Client: The target is a murein L,D-transpeptidase catalytic domain family protein from Sphingorhabdus: MHKSRIRNHDLIALADFSKPSRDPRFYIVDLRNGSSAHYLVAHGKGSDPSHSGWVQNFSNVHGSEATSAGSYLVSDTYIGQYGESRRLIGLDPQNDQAEARAIVIHPAWYVNQSLIHDQGKIGRSQGCFAFAKNDINVILERVAPGCLLYADKV

The starting nanobody, numbered sequentially along its chain, is: EVQLVESGGGLVQAGDSLRLSCTASGRTSSIYLVAWFRQAPGKEREFVSVIEWGDGDTDYADSVRGRFSISADSAKNTVYLQMNSLKPEDTAVYYCAVTSLKDAFRPSVEETYDHWGQGTQVTVSS

Structure prediction before any mutation:
């Protein structure tokens, strides 16, 4: 995949899956001034089958329910059964099945501070990048089409 | 079609515990969420708790958090609501509800759920 498709150079989104799900490990970095904001983000069930709260493996395989590492082009928005959601295009060999797997940015009920208080971790997605209901509007506003989203253990 | 049967309700005193059961039958393989709602006399039905079928993620209404615990026994197709430190305010008909929509993002909203049980009465005397 060709990274020249990235058209927004003012901002990058980073998901640092070296951190546990209870930590705000999704960063929106303003490249013009270096400021950043951070948010909770869920990883896929196939990346953490024991639900330890830690990513064990990445996978690009359809049906794995795993998070895929790599660079993503943030694409268009649609209204799905999750609510407002943002499509992602995998730009690297290790995530190039993202569109076929319907990997998107979406809100999720299982991402919130109450679950962290009750069980020390948030829930898991089916491979998507899932955010708290209270955060999703800011995520979708700032991580607009044409942005780079990078996911890995950083 | 999914059918749901609640059981375990009754009359108890404040401070007591009760365990409710919700047993699912029929087409149960597609169930995603199981929730408990309750309706006190003269009030609207309100969310109590939810569990994701199979994976065990849970959530609770603030009014019951720390006192109630939801769990599942998938071998028996049954979800339990353990209710501890019961108060007169917990008096209600308790309903079990399910949805198969895997993208259901509003578990506290009645419209999320497409199948409902008939309810079981819980009465907590002071």
């Amino acid at each position: 995949m060709h990274k020249s498709r990235i058209r927004n150079h003012d901002l990058i989104a980073l998901a640092d899956f070296s951190k546990p799900s209870r930590d705000p490990r999704f960063y929106i970095v303003d490249l013009r001034n270096g400021s950043s904001a951070h948010y909770l983000v869920a990883h896929g069930k196939g990346s953490d089958p024991s639900h330890s709260g830690w990513v064990q493996n990445f996978s690009n395989v359809h049906g794995s329910e795993a998070t895929s590492a790599g660079s993503y082009l943030v694409s268009d928005t649609y209204i799905g059964q999750y609510g407002e959601s943002r499509r992602l295009i995998g730009l690297d060999p290790q995530n190039d099945q993202a569109e076929a797997r319907a990997i998107v940015i979406h809100p999720a009920w299982y991402v919130n501070q109450s679950l962290i208080h009750d069980q020390g971790k948030i829930g898991r997605s089916q491979g998507c990048f899932a955010f708290a209901k209270n955060d999703i509007n800011v995520i979708l506003e700032r991580v607009a089409p044409g942005c780079l989203l990078y996911a890995d253990k950083v | 079609e999914v059918q749901l049967v609640e059981s375990g309700g009754g009359l108890v005193q404040a401070g007591d515990s009760l365990r409710l059961s919700c047993t699912a039958s029929g087409r149960t393989s597609s169930i995603y969420l199981v929730a408990w709602f309750r309706q006190a006399p003269g009030k609207e039905r309100e969310f109590v708790s939810v569990i994701e079928w199979g994976d065990g993620d849970t959530d609770y209404a603030d009014s019951v958090r720390g006192r109630f615990s939801i769990s599942a026994d998938s071998a028996k197709n049954t979800v339990y609501l353990q209710m501890n430190s019961l108060k007169p305010e917990d008096t209600a008909v308790y309903y079990c509800a399910v949805t198969s929509l895997k993208d259901a993002f509003r578990p506290s909203v009645e419209e999320t759920y497409d199948h409902w049980g008939q309810g079981t009465q819980v009465t907590v005397s002071s």

Consultant: Every structure we discuss, and every gain, loss or lack of change, is a computational estimate rather than a measurement.

Client: What happens with D55E and A104S in the nanobody?

Consultant: This variant ranks worse, and no reliable binding pose emerges. In the starting design, D55 in CDR2 forms salt bridges with the target's K45 and R124, while A104 in CDR3 only grazes target W109. Glutamate keeps the charge but adds a carbon, so reach may matter, though the serine could also be responsible.

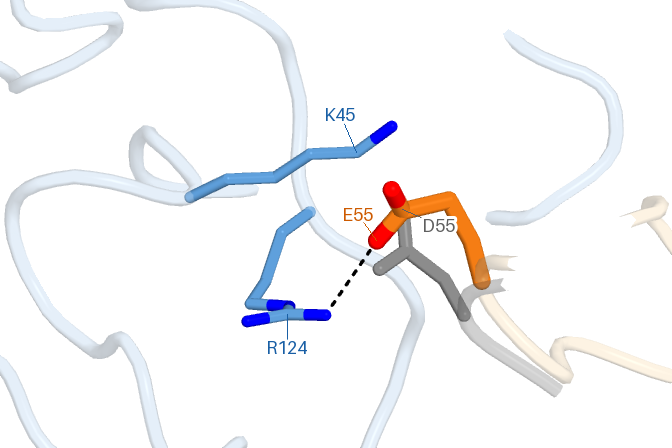
D55E beside target K45 and R124, with the old side chain gray, the new one orange and target residues blue. In every panel, a dashed line is a polar contact in that particular model; the text goes by what most predictions agree on, which may be fewer bonds.

Client: How about K102N, D103F and P107W, all in CDR3?

Consultant: The calculation disfavors them and cannot place the nanobody with confidence. Originally K102 brushes target Q126, D103 rests against target Y82, and the nanobody's P107 lies on target W109. Two large aromatics and the loss of a rigid proline could reshape the loop, but their effects cannot be separated.

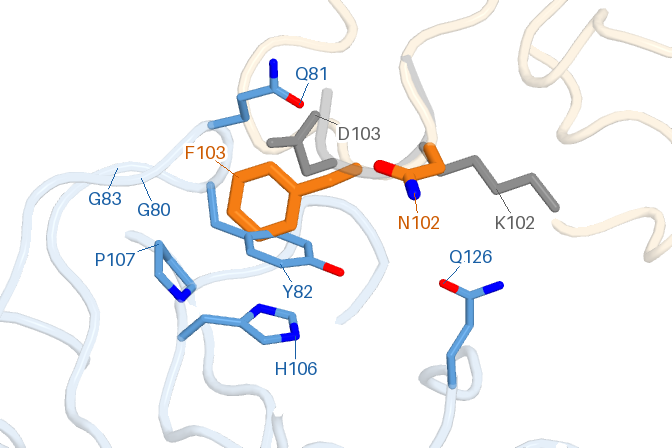
D103F and K102N laid onto the earlier pose, near target Q81, Y82 and Q126.

Client: And D55W with D59I?

Consultant: The pair is predicted to bind worse, with no dependable pose. Both replacements remove a negative charge from CDR2. Isoleucine might seem suitable where D59 leans on target W109, but tryptophan cannot reproduce D55's salt bridges to the target's K45 and R124.

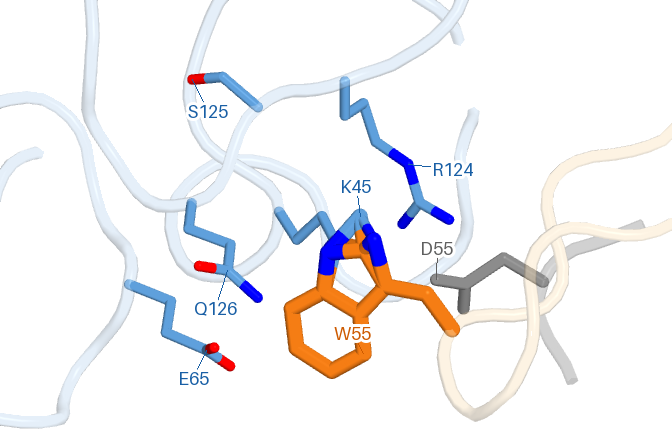
D55W with target K45, E65, R124 and Q126.

Client: What do V50Y and D57V do?

Consultant: The modelled interface deteriorates, and its arrangement becomes uncertain. In CDR2, V50 sits at the fringe of target W109 and D57 hydrogen-bonds to target Q119. Valine's side chain cannot make that bond, and tyrosine may need more room than position 50 offers.

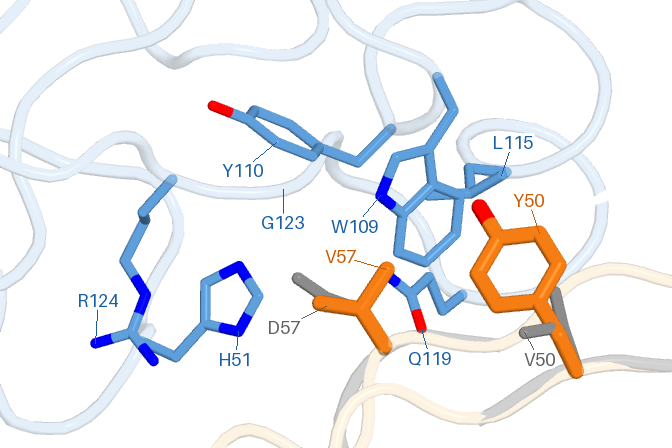
D57V and V50Y overlaid on the earlier pose, near target W109, L115 and Q119.

Client: What about D55G alone?

Consultant: It ranks worse, again without a trustworthy pose. Glycine removes the carboxylate that pairs with target K45 and R124 and also loosens the backbone. Since nothing else changes, this shows that position 55 itself matters to the prediction.

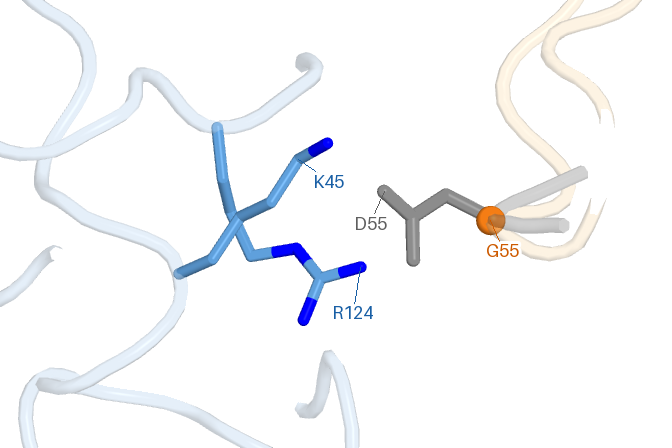
D55G next to target K45 and R124.

Client: How does E52Y fare?

Consultant: It is disfavored, and the complex is left unresolved. E52 in CDR2 makes a salt bridge to target K45 and lies against target W109. Tyrosine could in principle pack on a tryptophan, but it gives up the charge, so I infer that this spot prefers an acidic partner for the lysine.

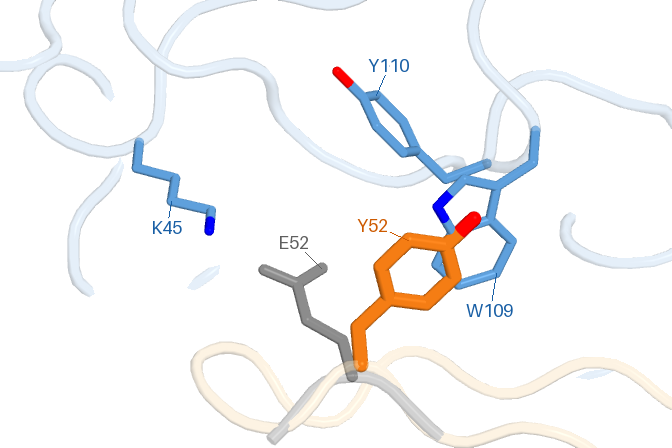
E52Y placed on the earlier pose, with target K45, W109 and Y110.

Client: And D55W without D59I?

Consultant: Predicted binding is worse here too, with no convincing pose. Tryptophan is therefore enough to cause a decline without the isoleucine. As both a bulky ring and tiny glycine fare poorly, their shared loss of the acid facing target K45 and R124 is a likely cause.

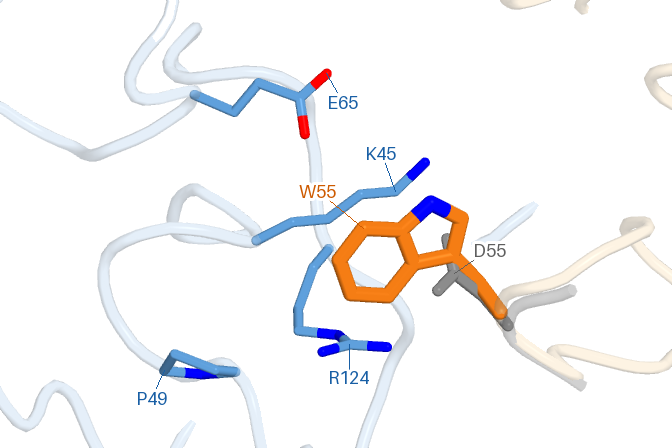
D55W among target K45, P49, E65 and R124.

Client: What does L33F do in CDR1?

Consultant: The calculation disfavors it and settles on no clear pose. L33 packs against target W109. Phenylalanine is also hydrophobic, but its larger, flat ring may fit that surface less well.

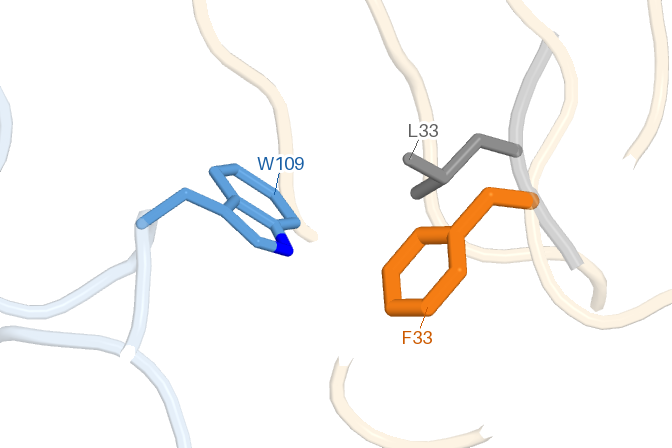
L33F beside target W109.

Client: What about the smaller side chains of L33V and V50A?

Consultant: They rank worse, and the placement is unreliable. L33 sits against target W109 and V50 just reaches it, so shortening both could leave the tryptophan poorly covered. Together with L33F, this hints that shape matters at position 33, although V50A may contribute.

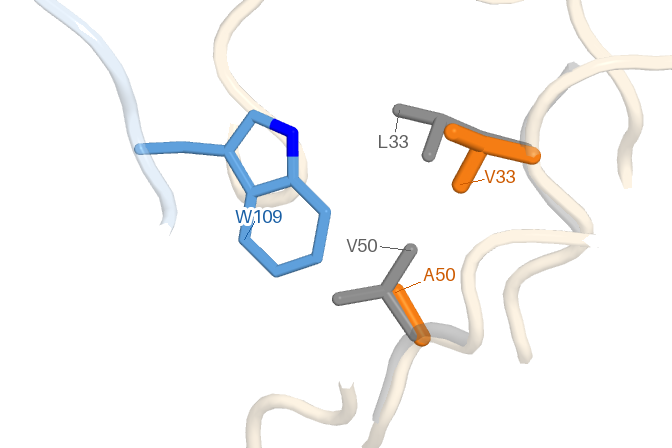
L33V and V50A superimposed on the earlier pose at target W109.

Client: How do D55Q, T58M and F105E work out?

Consultant: The modelled interface deteriorates, leaving no credible pose. Glutamine neutralizes the partner of target K45 and R124. T58 in CDR2 only skims the target's W109, L115 and Q119, while F105 in CDR3 covers target Q81, Y82 and G83, where glutamate would substitute a charge for a hydrophobic ring. Any of the three could contribute.

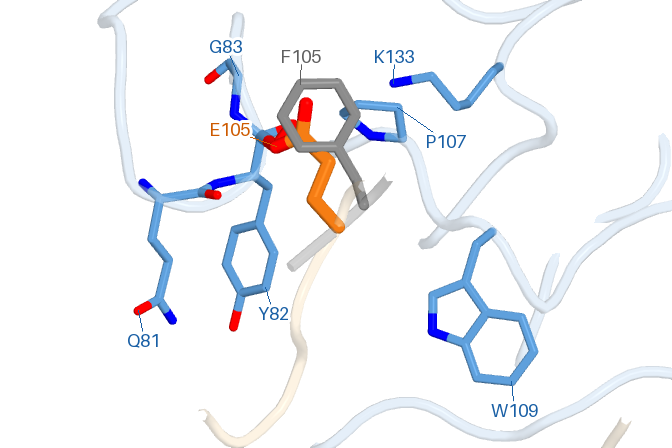
F105E near target Q81, Y82, G83 and K133.

Client: And D57G, D103I and A104H?

Consultant: This variant is predicted to bind worse and cannot be positioned confidently. Glycine removes the side chain that bonds to target Q119. The other replacements alter D103, which lies on target Y82, and enlarge A104 at the edge of target W109. No single cause stands out, and the starting sequence remains the working design.

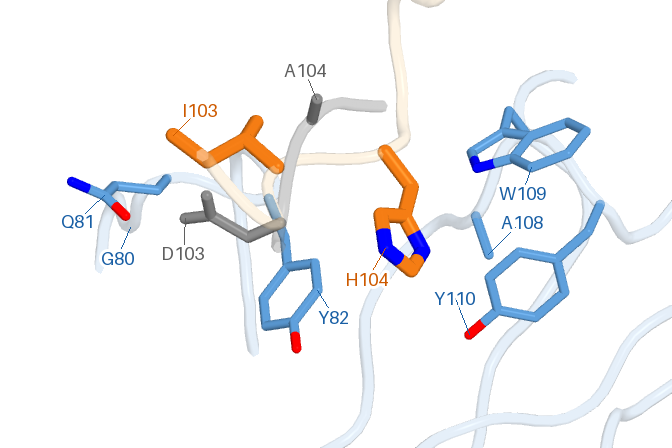
D103I and A104H laid onto the earlier pose, near target Q81, Y82 and W109.

Client: What about K102H, F105L and R106Y in CDR3?

Consultant: The modelled interface improves, and this becomes the working design. Where F105 lay on target Q81, Y82 and G83, L105 packs against target P107, A108 and K133 and makes a backbone hydrogen bond to that lysine. Y106 also packs on target K133, which R106 hardly reached. H102 remains peripheral, brushing target Y82 as well as Q126.

Replacing a positive arginine beside a lysine with a ring that can lie along its carbon chain plausibly helps, but the three replacements share the credit. The gain comes despite the nanobody's D59 now sitting near the like-charged target D118.

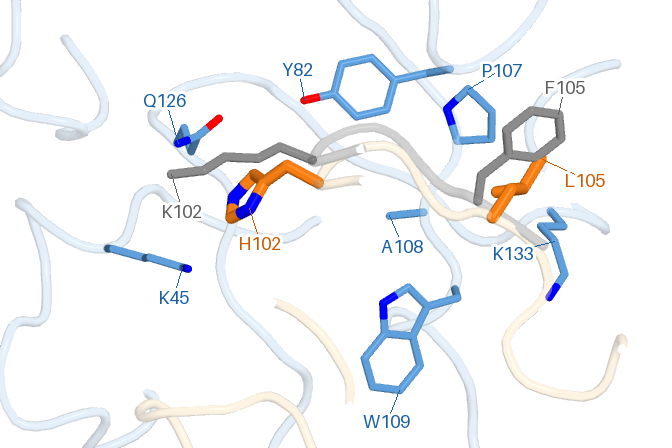
F105L and K102H with target Y82, P107, A108, Q126 and K133.

Client: What does L101K do on top of that?

Consultant: It ranks far better and is carried forward. Neither leucine nor lysine at this CDR3 position has a steady target contact, so direct contacts do not explain the gain. Elsewhere, the nanobody's Y32 now packs on target W109 and H102 on target Y82. D103 trades packing on target Q81 for a hydrogen bond between their backbones, and L105 stops packing on target K133. Lysine may suit an exposed position and shift the loop, but that is conjecture.

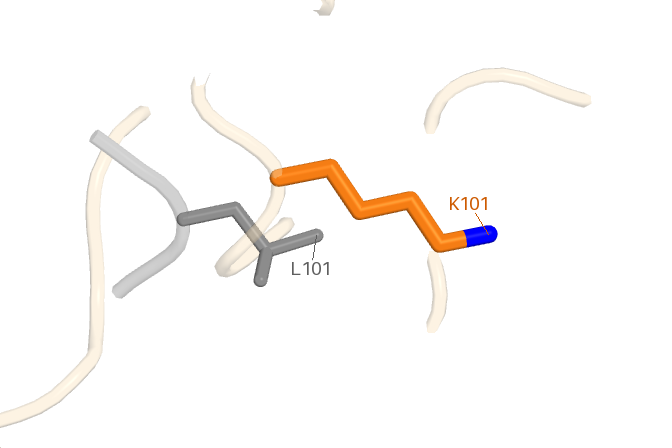
L101K, with no target residue close enough to be drawn.

Client: Next, L33M, D55N and A104S?

Consultant: The calculation strongly disfavors them, and the pose is no longer dependable. Asparagine is about the size of D55 but lacks the charge for its salt bridges to target K45 and R124. Methionine changes the packing on target W109, and serine alters a marginal contact with the same residue. The lost charge fits the earlier pattern, though it is not isolated here.

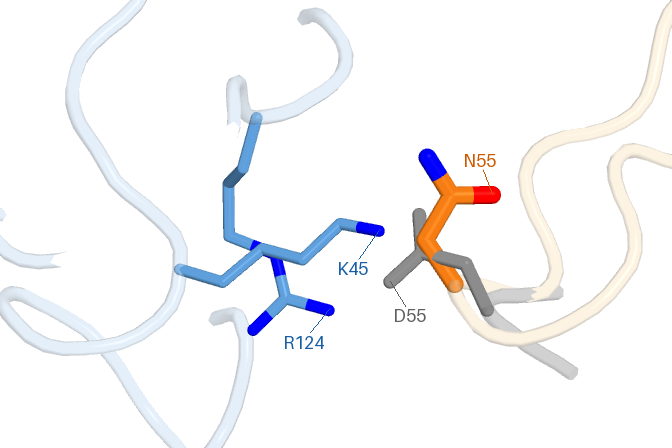
D55N overlaid on the earlier pose, beside target K45 and R124.

Client: And E52G with D55G?

Consultant: Predicted binding is far worse, with no well-defined complex. In the working design both acids pair with target K45, and D55 also pairs with target R124. Two glycines strip away those partners and probably make CDR2 more flexible.

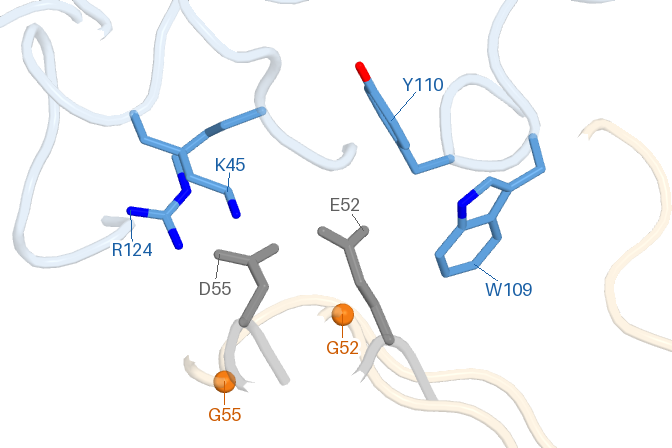
D55G and E52G with target K45, W109, Y110 and R124.

Client: How do D57M and T58Y compare?

Consultant: They rank better and join the working design. D57 packed on target W109 and L115 and hydrogen-bonded to target Q119. M57 gives up that bond but spreads across the target's H51, W109, L115, Q119, K121, I122 and G123. Y58 packs on target Q119 and bonds to it through the backbone, where threonine made only glancing contact.

A long, flexible side chain may fill space that valine and glycine at 57 could not, although no replacement there comes alone. Meanwhile, the nanobody's D55 gains a backbone hydrogen bond to target H51, and H102 and D103 pack on target Q126 and Q81 respectively. Y32 and V50 lose their packing on target W109, as D55 does on target K45.

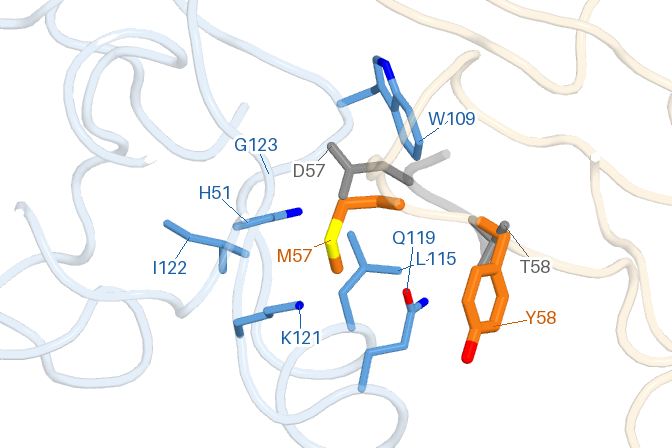
D57M and T58Y among target H51, W109, L115, Q119 and I122.

Client: What about L33I with Y58M?

Consultant: The modelled interface deteriorates sharply, so neither is kept. I33 scarcely reaches target W109, on which leucine packed, while M58 retains tyrosine's packing and backbone bond with target Q119. The nanobody's V50 gains packing on target W109, and L105 gains it on target Y82 but loses its backbone bond to target K133. I suspect isoleucine's different branching, given the other results at 33, but Y58M is not cleared.

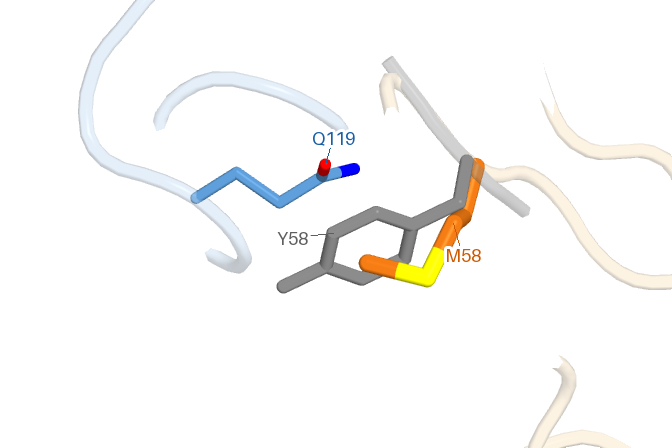
Y58M beside target Q119.

Client: Which design is best overall?

Consultant: The one carrying D57M, T58Y, L101K, K102H, F105L and R106Y. It ranks far better than the start and has a confidently predicted interface. Its sequence is: EVQLVESGGGLVQAGDSLRLSCTASGRTSSIYLVAWFRQAPGKEREFVSVIEWGDGMYDYADSVRGRFSISADSAKNTVYLQMNSLKPEDTAVYYCAVTSKHDALYPSVEETYDHWGQGTQVTVSS

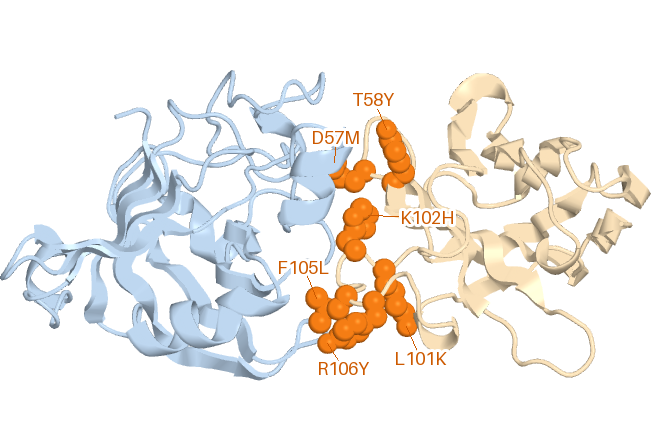
The whole final complex, with the target pale blue, the nanobody pale orange and side chains that differ from the start as orange spheres.

Client: So what does this target want from a binder?

Consultant: The predictions favor acids at nanobody positions 52 and 55, facing the target's basic K45 and R124. In the final model E52 keeps its salt bridge, while D55 makes backbone hydrogen bonds with target H51 and R124. Another charge pair joins framework R65 to target D118.

Target W109 is best served by the nanobody's L33, M57 and P107, with a hydrogen bond from Y32. The calculation favors a long hydrophobic side chain at 57 together with tyrosine at 58 around target Q119. In CDR3 it favors leucine and tyrosine at 105 and 106 against target K133, D103 on target Q81 and Y82, H102 by target Q126, and lysine at the noncontacting position 101.

The predictions argue against removing either CDR2 acid or reshaping L33. Even conservative replacements at 33 and 55 appear only in disfavored variants, so similar chemistry alone is no assurance of a fit.